Engineer: The target is the SseB protein N-terminal domain-containing protein from Saccharopolyspora: MPEEPELVVVAERARRSEAGSRAVFKALARSYLYARTSEDAPLLHVADLGERGRWASVFSTRERLAATIGECDAIGMPGMDFLEFVPTGVGLVLDPRDPHALPCRRTCSTRRPQPSA

The starting antibody Fv, numbered sequentially along its heavy (H:) and light (L:) chains, is: VH: DVQLQESGPSLVKPSQTLSLTCSVTGDSVENHMWSWIRKFPGNRLEYMGYVSSASNAFYNPSLKSRISITRDTSKNQYYLDLNSVTTEDTATYYCANFSLEYWGQGTLVTVSA VL: DIVLTQSPATLSVTPGNSVSLSCRASQSYRYGYHWYQQKSHESPRLLIKYLRFRESGIPSRFRGRGRGTRFRLSINSVETEDFGMYFCQQRVDEFVTFGGGTKLEIK

Folding the sequences together gives this model.
């Protein structure tokens, strides 16, 4: 898969405070990512943890998604598309069951795609 | 907004290398992955490949020994080189981002003696 | 190998009527389907991404839907600017495939 080593390296550096959120989101945007989908709009599955916030898991490989979630509806997509589909106020967790696991949050609001149906 | 513009020769002789440039404005070329696509006479589209950095690229297996996609961040450009062309490579060539959301205008390249 | 089969090859319609264009994939990737319009002398324009989501600026008369390996682009009340070529597209990892296209033309 394209860019997996770069994203993992950036995530490891971020865990060591050697890279900031800007570098993480640039690496996400230029990677190919895997995520669980939802029948509801928006496209991506979002876990609502109440006062702990809303979160979406994102995976650097299909194998990591499968190892974490098991059988589910999932999609691969360019990272810039993934970031467009993440609803405002939703945090991300990259590869949550790997040593390089990384929670991150975007700042201000962004436009969300609208379903055609 | 990202804008893309193809440039290069419109006529290439068989056995030569077809070389095209895509100029990117509205964002830095290092922030995205970038694609080349071509449309043959008869409206058939073919994805050619993409580049993310100088060392990381993917090429359509049908082209892999002949194609190179590279980039130059200082010029904010990326490039297509297609070696050993034949008349079957006559097509309109498009640059686009990886998600295929932003496309250039396209440039017709004719391969003929 | 991923193959996208579009039908019909040509669809003739009177402006104001509605149409539906079909695309069938050899492999199912539930939401990895996209639709493009290409008018004469223009580049492809993304209409629908990820099965059902309209790209910004695309009129609401364009709608995408589908199940399994079969998906459709509907255009309600076709307007004169809608005539041209329509392509479906599937991405599976780094592999991208386009359908052979449907020509939408005035009846």
């Amino acid at each position: 898969m394209p860019e997996e080593p770069e994203l993992v390296v950036v995530a490891e550096r971020a865990r060591r405070s050697e890279a900031g959120s800007r570098a993480v989101f640039k690496a996400l945007a230029r990677s190919y990512l895997y995520a669980r989908t939802s029948e509801d709009a928006p496209l991506l599955h979002v876990a609502d943890l109440g006062e702990r916030g809303r979160w979406a898991s994102v995976f650097s490989t299909r194998e990591r998604l499968a190892a974490t979630i098991g059988e589910c509806d999932a999609i691969g997509m360019p990272g810039m598309d993934f970031l467009e589909f993440v609803p405002t106020g939703v945090g991300l967790v990259l590869d949550p069951r790997d040593p390089h696991a990384l929670p991150c949050r975007r700042t201000c609001s962004t436009r969300r795609p609208q379903p055609s149906a | 907004d990202v804008q893309l513009q193809e440039s290069g020769p419109s006529l290439v002789k068989p056995s030569q290398t077809l070389s095209l440039t895509c100029s990117v404005t509205g964002d830095s070329v290092e922030n995205h992955m970038w694609s080349w696509i071509r449309k043959f006479p008869g409206n058939r589209l073919e994805y050619m490949g993409y580049v993310s950095s100088a060392s990381n690229a993917f090429y359509n297996p049908s082209l892999k020994s002949r194609i190179s996609i590279t980039r130059d961040t200082s010029k904010n450009q990326y490039y297509l080189d297609l070696n050993s062309v034949t008349t079957e490579d006559t097509a309109t060539y498009y640059c686009a981002n990886f998600s295929l959301e932003y496309w250039g205008q396209g440039t017709l390249v004719t391969v003929s003696a | 190998d991923i193959v996208l089969t579009q039908s019909p090859a040509t669809l003739s319609v009177t402006p104001g009527n509605s149409v539906s264009l079909s695309c069938r994939a050899s492999q199912s990737y539930r939401y990895g389907y996209h639709w493009y319009q290409q008018k004469s002398h223009e580049s492809p324009r993304l209409l629908i991404k990820y099965l059902r989501f309209r790209e910004s600026g695309i009129p609401s008369r364009f709608r995408g839907r589908g199940r399994g390996t079969r998906f459709r682009l509907s255009i309600n009340s076709v307007e004169t600017e809608d005539f041209g070529m329509y392509f479906c597209q599937q991405r599976v990892d780094e592999f991208v495939t386009f359908g052979g296209g449907t020509k939408l033309e005035i009846k």

Analyst: All structures and changes in binding here are predicted, and none is measured.

Engineer: What happens with H:Ser99→Ala in CDR-H3, L:Tyr29→Ile in CDR-L1 and L:Phe53→Tyr in CDR-L2?

Analyst: Predicted affinity falls. L:Tyr53 keeps the phenylalanine's contacts with the target's Leu43, Phe85 and Pro113 to Pro115, but its hydroxyl adds no bond. H:Ala99 loosens against Pro78, L:Ile29 gives up a glancing contact with Arg62, and H:Asn31 loses its hydrogen bond to Lys26. The starting sequence remains the working design.

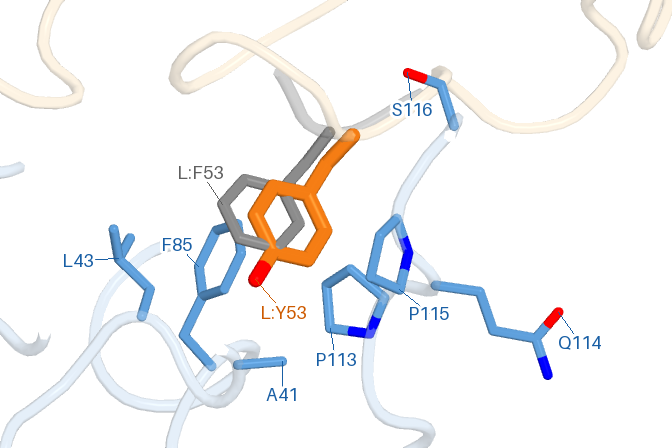
L:Phe53→Tyr near Leu43, Phe85 and Pro115, with the old side chain gray, the new one orange and the target's residues blue. Dashes in these pictures mark polar contacts in a single prediction; the text follows the consensus of the predictions, so the two can differ.

Engineer: And L:Tyr31→Phe alone, in CDR-L1?

Analyst: The modelled interaction gets weaker. The ring still rests on Thr37 and Leu43 and now reaches Ile75, while L:Tyr29 gains a hydrogen bond to Arg62 and H:Asn31 loses its bond to Lys26. The hydroxyl seems useful, though these contacts don't show why.

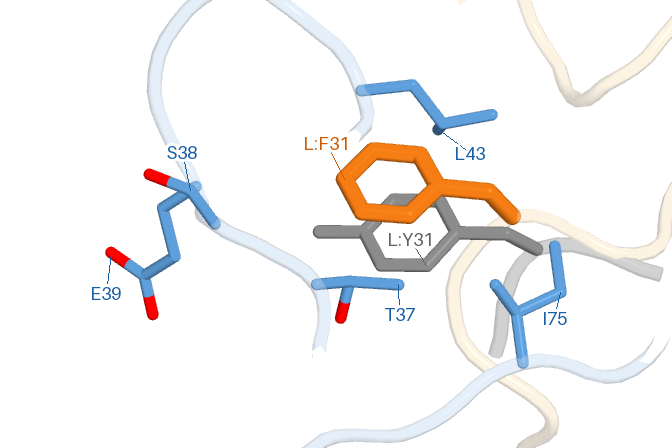
L:Tyr31→Phe beside Thr37, Leu43 and Ile75.

Engineer: What about H:Tyr50→Asn in CDR-H2, with L:Arg30→Met in CDR-L1 and L:Arg54→Ile in CDR-L2?

Analyst: Predicted affinity falls sharply. Methionine still touches Asp73 but cannot form the arginine's salt bridge. L:Ile54 keeps the main-chain bond to Gln114 and loses the hydrogen bond to Ser116's backbone. Neither residue at H:50 engages the target steadily. The lost polar contacts may explain the drop, despite a new salt bridge from L:Arg67 to Glu39.

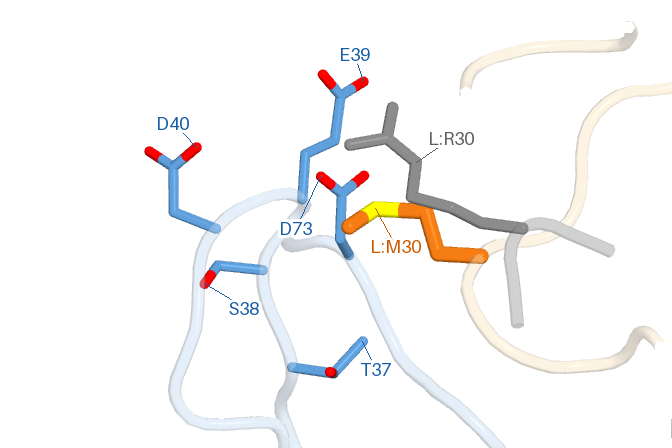
L:Arg30→Met near Glu39 and Asp73.

Engineer: Suppose H:Glu30→Asp in CDR-H1 joins H:Ser99→Ala and L:Phe53→Tyr.

Analyst: That gives a weaker modelled interaction. The shorter H:Asp30 only grazes the target's Arg30, where glutamate had a backbone hydrogen bond. H:Ala99 stays on Pro78, but L:Tyr53 loses Pro113 to Pro115. The links from H:Asn31 to Lys26 and L:Arg30 to Asp73 also go.

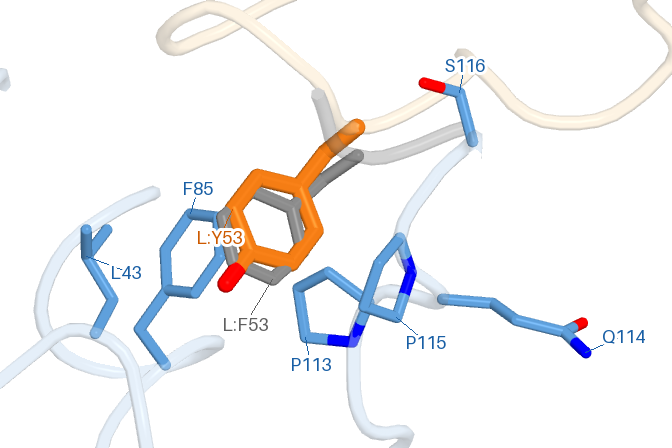
L:Phe53→Tyr with Leu43, Phe85 and Pro113 to Ser116.

Engineer: How does L:Phe53→Tyr fare with H:His32→Gln and H:Met33→Tyr in CDR-H1?

Analyst: Predicted affinity rises, and this mutant becomes the working design. Both old heavy-chain residues only skimmed the target. Now H:Gln32 lies against Met80 and H:Tyr33 against Pro2, while L:Glu94 reaches Met1. L:Tyr53 keeps its ring contacts and adds a hydrogen bond to Leu43's backbone. These gains apparently outweigh lost contacts with Lys26, Pro78 and the target's Tyr32, though no substitution can take sole credit.

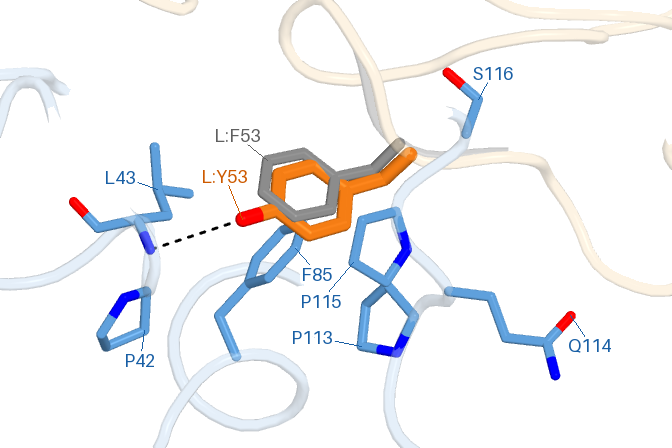
L:Phe53→Tyr beside Pro42, Leu43 and Phe85.

Engineer: From there, what do L:Tyr29→Ile, L:Arg30→His and the reversion L:Tyr53→Phe do?

Analyst: They weaken the modelled interaction greatly. In the working design, L:Tyr29 leans on Ile75 and bonds to Gly76's backbone, and isoleucine does neither. Histidine, shorter and mostly neutral, loses L:Arg30's salt bridge to Glu39. L:Phe53 keeps the packing but has no hydroxyl for Leu43's backbone.

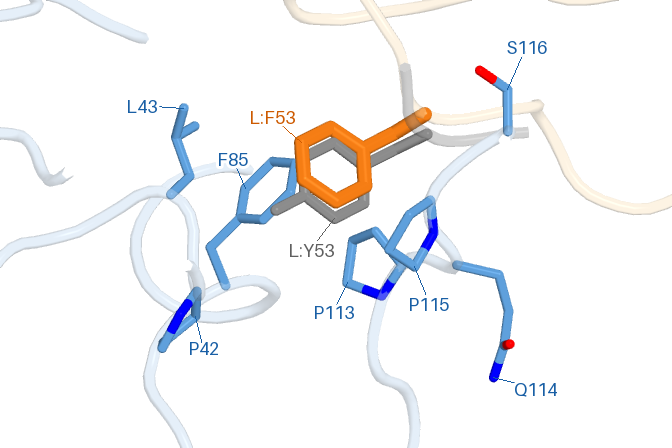
L:Tyr53→Phe near Leu43, Phe85 and Pro115.

Engineer: What comes of L:Tyr31→Asn and L:Tyr53→Leu, with L:Glu94→Tyr in CDR-L3?

Analyst: Predicted affinity drops steeply, and the complex has no reliable modelled arrangement. Before, both tyrosines touched Leu43 and bonded to the target's backbone, L:Tyr31 at Ser38, while L:Glu94 held Met1 and Pro2. Smaller side chains probably cannot cover the same nonpolar surface, but the new contacts are unknown.

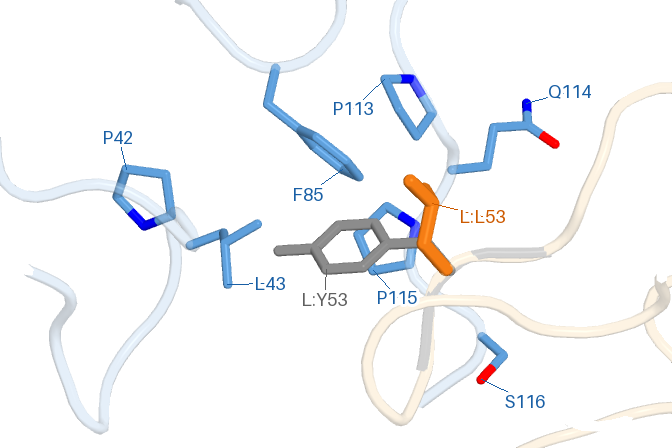
L:Tyr53→Leu overlaid on the working design's pose, near Leu43 and Phe85.

Engineer: Consider L:Tyr31→Phe with L:Lys49→Arg in the framework and L:Arg52→Gly in CDR-L2.

Analyst: The modelled interaction is much weaker, with no dependable placement on the target. Phenylalanine removes the hydroxyl available to Ser38. Arginine keeps the charge that paired L:Lys49 with Glu84 but changes its shape. L:Arg52 bonded to Ser116 through the backbone, which glycine might leave too flexible. Any of these could contribute.

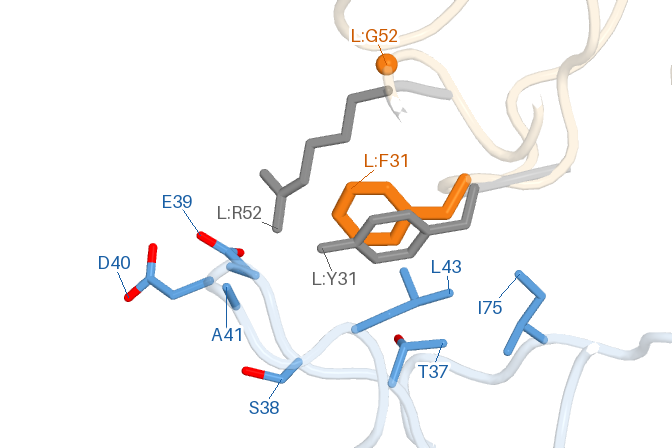
L:Tyr31→Phe and L:Arg52→Gly near Thr37 to Ala41, Leu43 and Ile75.

Engineer: And H:Ser99→Ala with L:Leu51→Val in CDR-L2 and L:Glu94→Pro?

Analyst: There is a large fall in predicted affinity. H:Ala99 sits closer to Pro78 than serine did, and L:51 has no lasting target contact either way. Proline loses L:Glu94's hydrogen bond to Met1's backbone and its contacts with Met1 and Pro2. H:Tyr50 also leaves Pro2, so a looser hold on the N-terminus is one plausible cause.

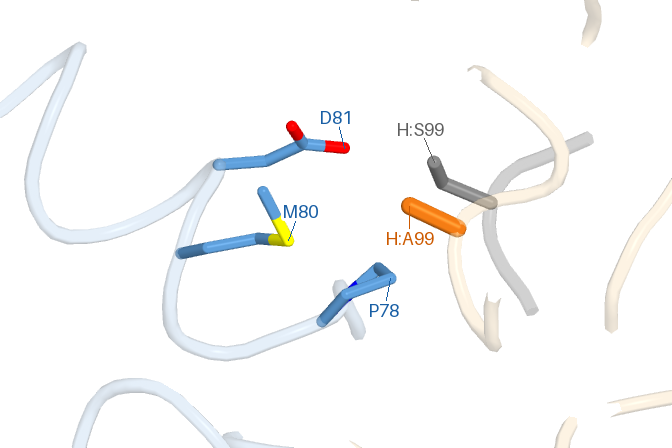
H:Ser99→Ala near Pro78, Met80 and Asp81.

Engineer: What follows from L:Arg30→Gly, L:Tyr53→Lys and L:Arg54→Asn?

Analyst: Predicted affinity falls a long way, and the binding position becomes uncertain. Glycine cannot pair with Glu39, lysine puts a charge where a ring met Leu43 and Phe85, and asparagine shortens the side chain that lay along Ser116. Their separate effects can't be told apart.

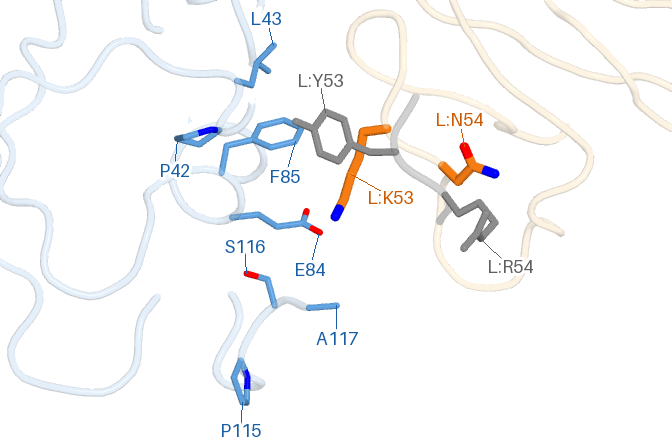
L:Tyr53→Lys and L:Arg54→Asn near Leu43, Phe85 and Ser116.

Engineer: How about H:Tyr50→Ser, with L:Tyr50→Gln and L:Ser56→Asp in CDR-L2?

Analyst: The modelled interaction weakens severely, leaving no trustworthy complex. L:Tyr50 covered Leu43, Ile75, Met77 and Phe85 while hydrogen bonding to Asp81. Glutamine could offer the bond but hardly the broad nonpolar face. The mutant also removes H:Tyr50's ring from Pro2 and adds a charge where L:Ser56 brushed Arg111.

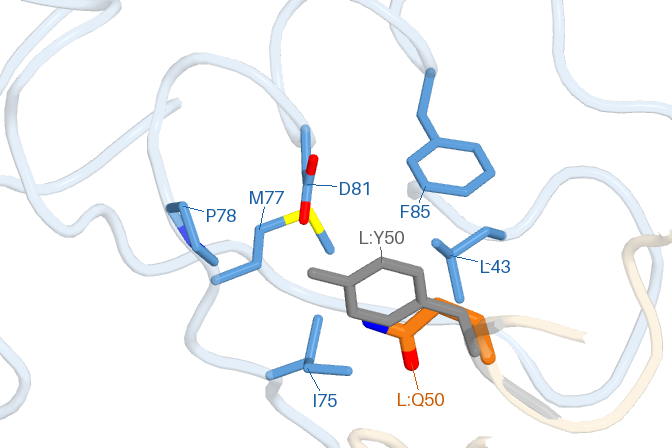
L:Tyr50→Gln overlaid on the working design's pose, among Leu43, Ile75, Met77, Asp81 and Phe85.

Engineer: What does L:Val92→Glu do by itself, in CDR-L3?

Analyst: It lowers predicted affinity greatly. Valine had no steady partner on the target, and glutamate gains a salt bridge to Arg62. However, L:Tyr29 loses Ile75 and Gly76, and H:Tyr50 loses Pro2. Another acid beside L:Asp93 and L:Glu94 may shift the loops at a cost the bridge cannot repay.

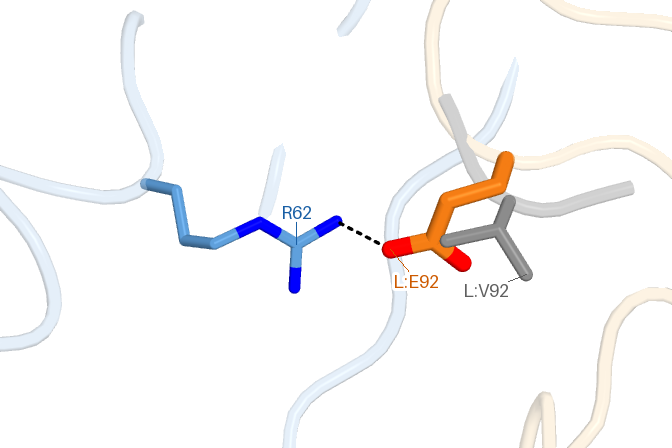
L:Val92→Glu beside Arg62.

Engineer: And H:Phe98→Leu by itself, in CDR-H3?

Analyst: The modelled interaction gets stronger, making this the working design. Leucine keeps the phenylalanine's contacts with the target's Tyr32 and Pro78, so that patch doesn't appear to need a ring. H:Tyr33 and H:Tyr50 now both reach Met1, perhaps because the smaller side chain lets the heavy chain settle differently.

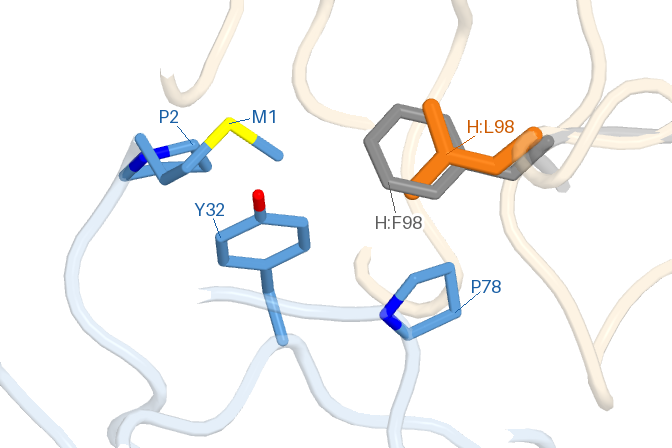
H:Phe98→Leu with Met1, Pro2, Tyr32 and Pro78.

Engineer: What about H:Asn97→Asp and H:Ser99→Phe in CDR-H3, with L:Arg30→Lys?

Analyst: Predicted affinity plunges, and no convincing pose remains. H:Asn97 made no regular target contact, and H:Ser99 lay just at the edge of Pro78 and Asp81, where phenylalanine may be too bulky. Lysine stays positive but might not span Glu39 and Asp73 as L:Arg30 does. These explanations are tentative.

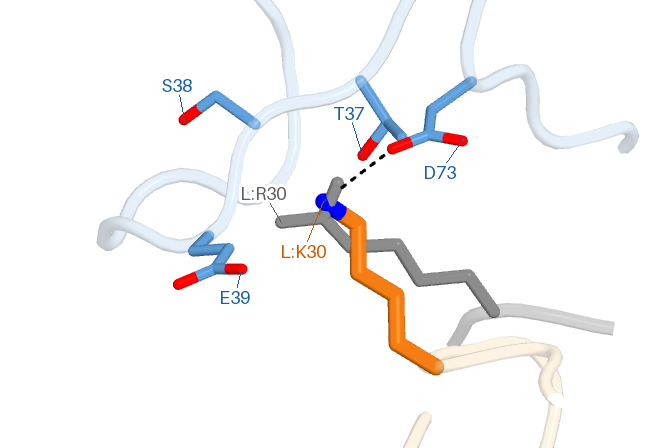
L:Arg30→Lys near Glu39 and Asp73.

Engineer: What is the effect of L:Val96→Ala in CDR-L3?

Analyst: The modelled interaction becomes far weaker, although neither side chain steadily touches the target. H:Tyr33 and H:Tyr50 lose Met1, and H:Tyr33 loses a hydrogen bond to Glu4. New heavy-chain contacts with Arg30, Pro78 and Met80 don't compensate. Valine may support the neighbouring heavy-chain loops from within the antibody.

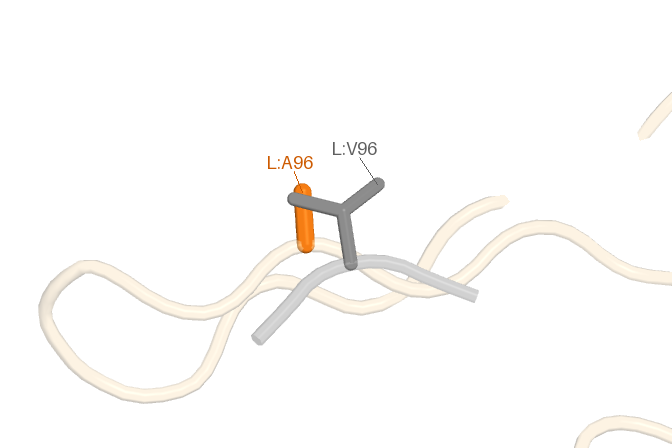
L:Val96→Ala, with no target residue near enough to be drawn.

Engineer: And H:Tyr50→His alone?

Analyst: Predicted affinity falls. Tyrosine lay against Met1 and Pro2, and the smaller, more polar histidine holds neither. H:Tyr33 moves from Met1 and Glu4 to the target's Arg30, while H:Ser53 loses its bond to that arginine's backbone. The larger ring seems to help secure the N-terminus.

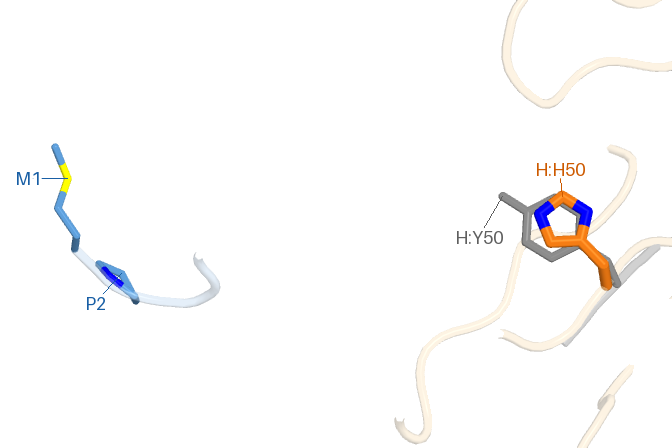
H:Tyr50→His near Met1 and Pro2.

Engineer: What happens with H:Tyr102→Asp in CDR-H3, L:Tyr31→Trp, and L:Asp93→Gly in CDR-L3?

Analyst: The modelled interaction weakens substantially. Tryptophan preserves the tyrosine's contacts and adds Asp40, and H:102 stays clear of the target. Glycine gains a backbone bond to Tyr32 but gives up L:Asp93's salt bridge with Arg62 and its contacts with Met1 and Tyr34. H:Tyr33 and H:Tyr50 again lose Met1. Those losses are likely contributors, though none is isolated.

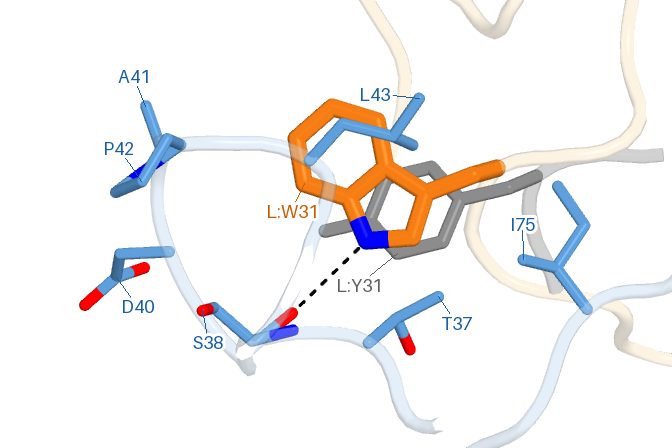
L:Tyr31→Trp among Thr37, Ser38, Asp40 and Leu43.

Engineer: Which design is best overall?

Analyst: The one carrying H:His32→Gln, H:Met33→Tyr, H:Phe98→Leu and L:Phe53→Tyr. Its predicted affinity is far above the starting design's, and its interface is modelled with confidence.

Its sequence is: VH: DVQLQESGPSLVKPSQTLSLTCSVTGDSVENQYWSWIRKFPGNRLEYMGYVSSASNAFYNPSLKSRISITRDTSKNQYYLDLNSVTTEDTATYYCANLSLEYWGQGTLVTVSA VL: DIVLTQSPATLSVTPGNSVSLSCRASQSYRYGYHWYQQKSHESPRLLIKYLRYRESGIPSRFRGRGRGTRFRLSINSVETEDFGMYFCQQRVDEFVTFGGGTKLEIK

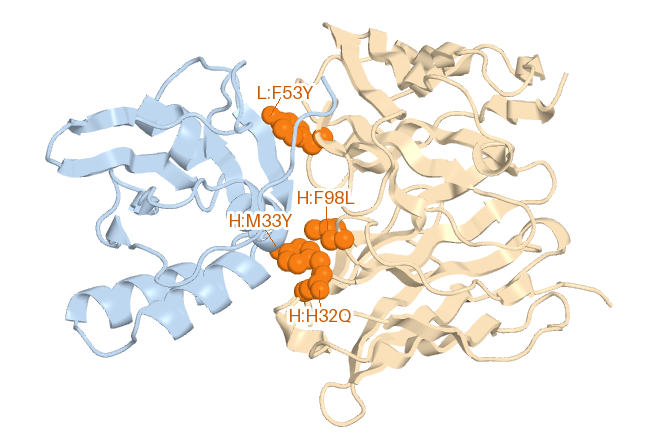
The whole final complex, with the target pale blue, the binder pale orange and the side chains that differ from the start as orange spheres.

Engineer: So what does this target want from a binder?

Analyst: The predictions favor tyrosines at L:31, L:50 and L:53, surrounding Leu43 with rings that also make hydrogen bonds, and at L:29 beside Ile75. They favor complementary charges, with L:Arg30 facing Glu39 and Asp73, L:Lys49 facing Glu84 and L:Asp93 facing Arg62, while L:Arg52 and L:Arg54 hold the tail at Ser116. Much of that evidence comes from combined substitutions.

On the heavy chain, they favor leucine at H:98 against Tyr32 and Pro78, glutamine at H:32 against Met80, and tyrosines at H:33 and H:50, which hold the N-terminus together with L:Glu94. They argue against removing these rings and charges, adding an acid at L:92 or shrinking L:Val96. A new contact can come with a weaker modelled interaction when established ones are lost elsewhere.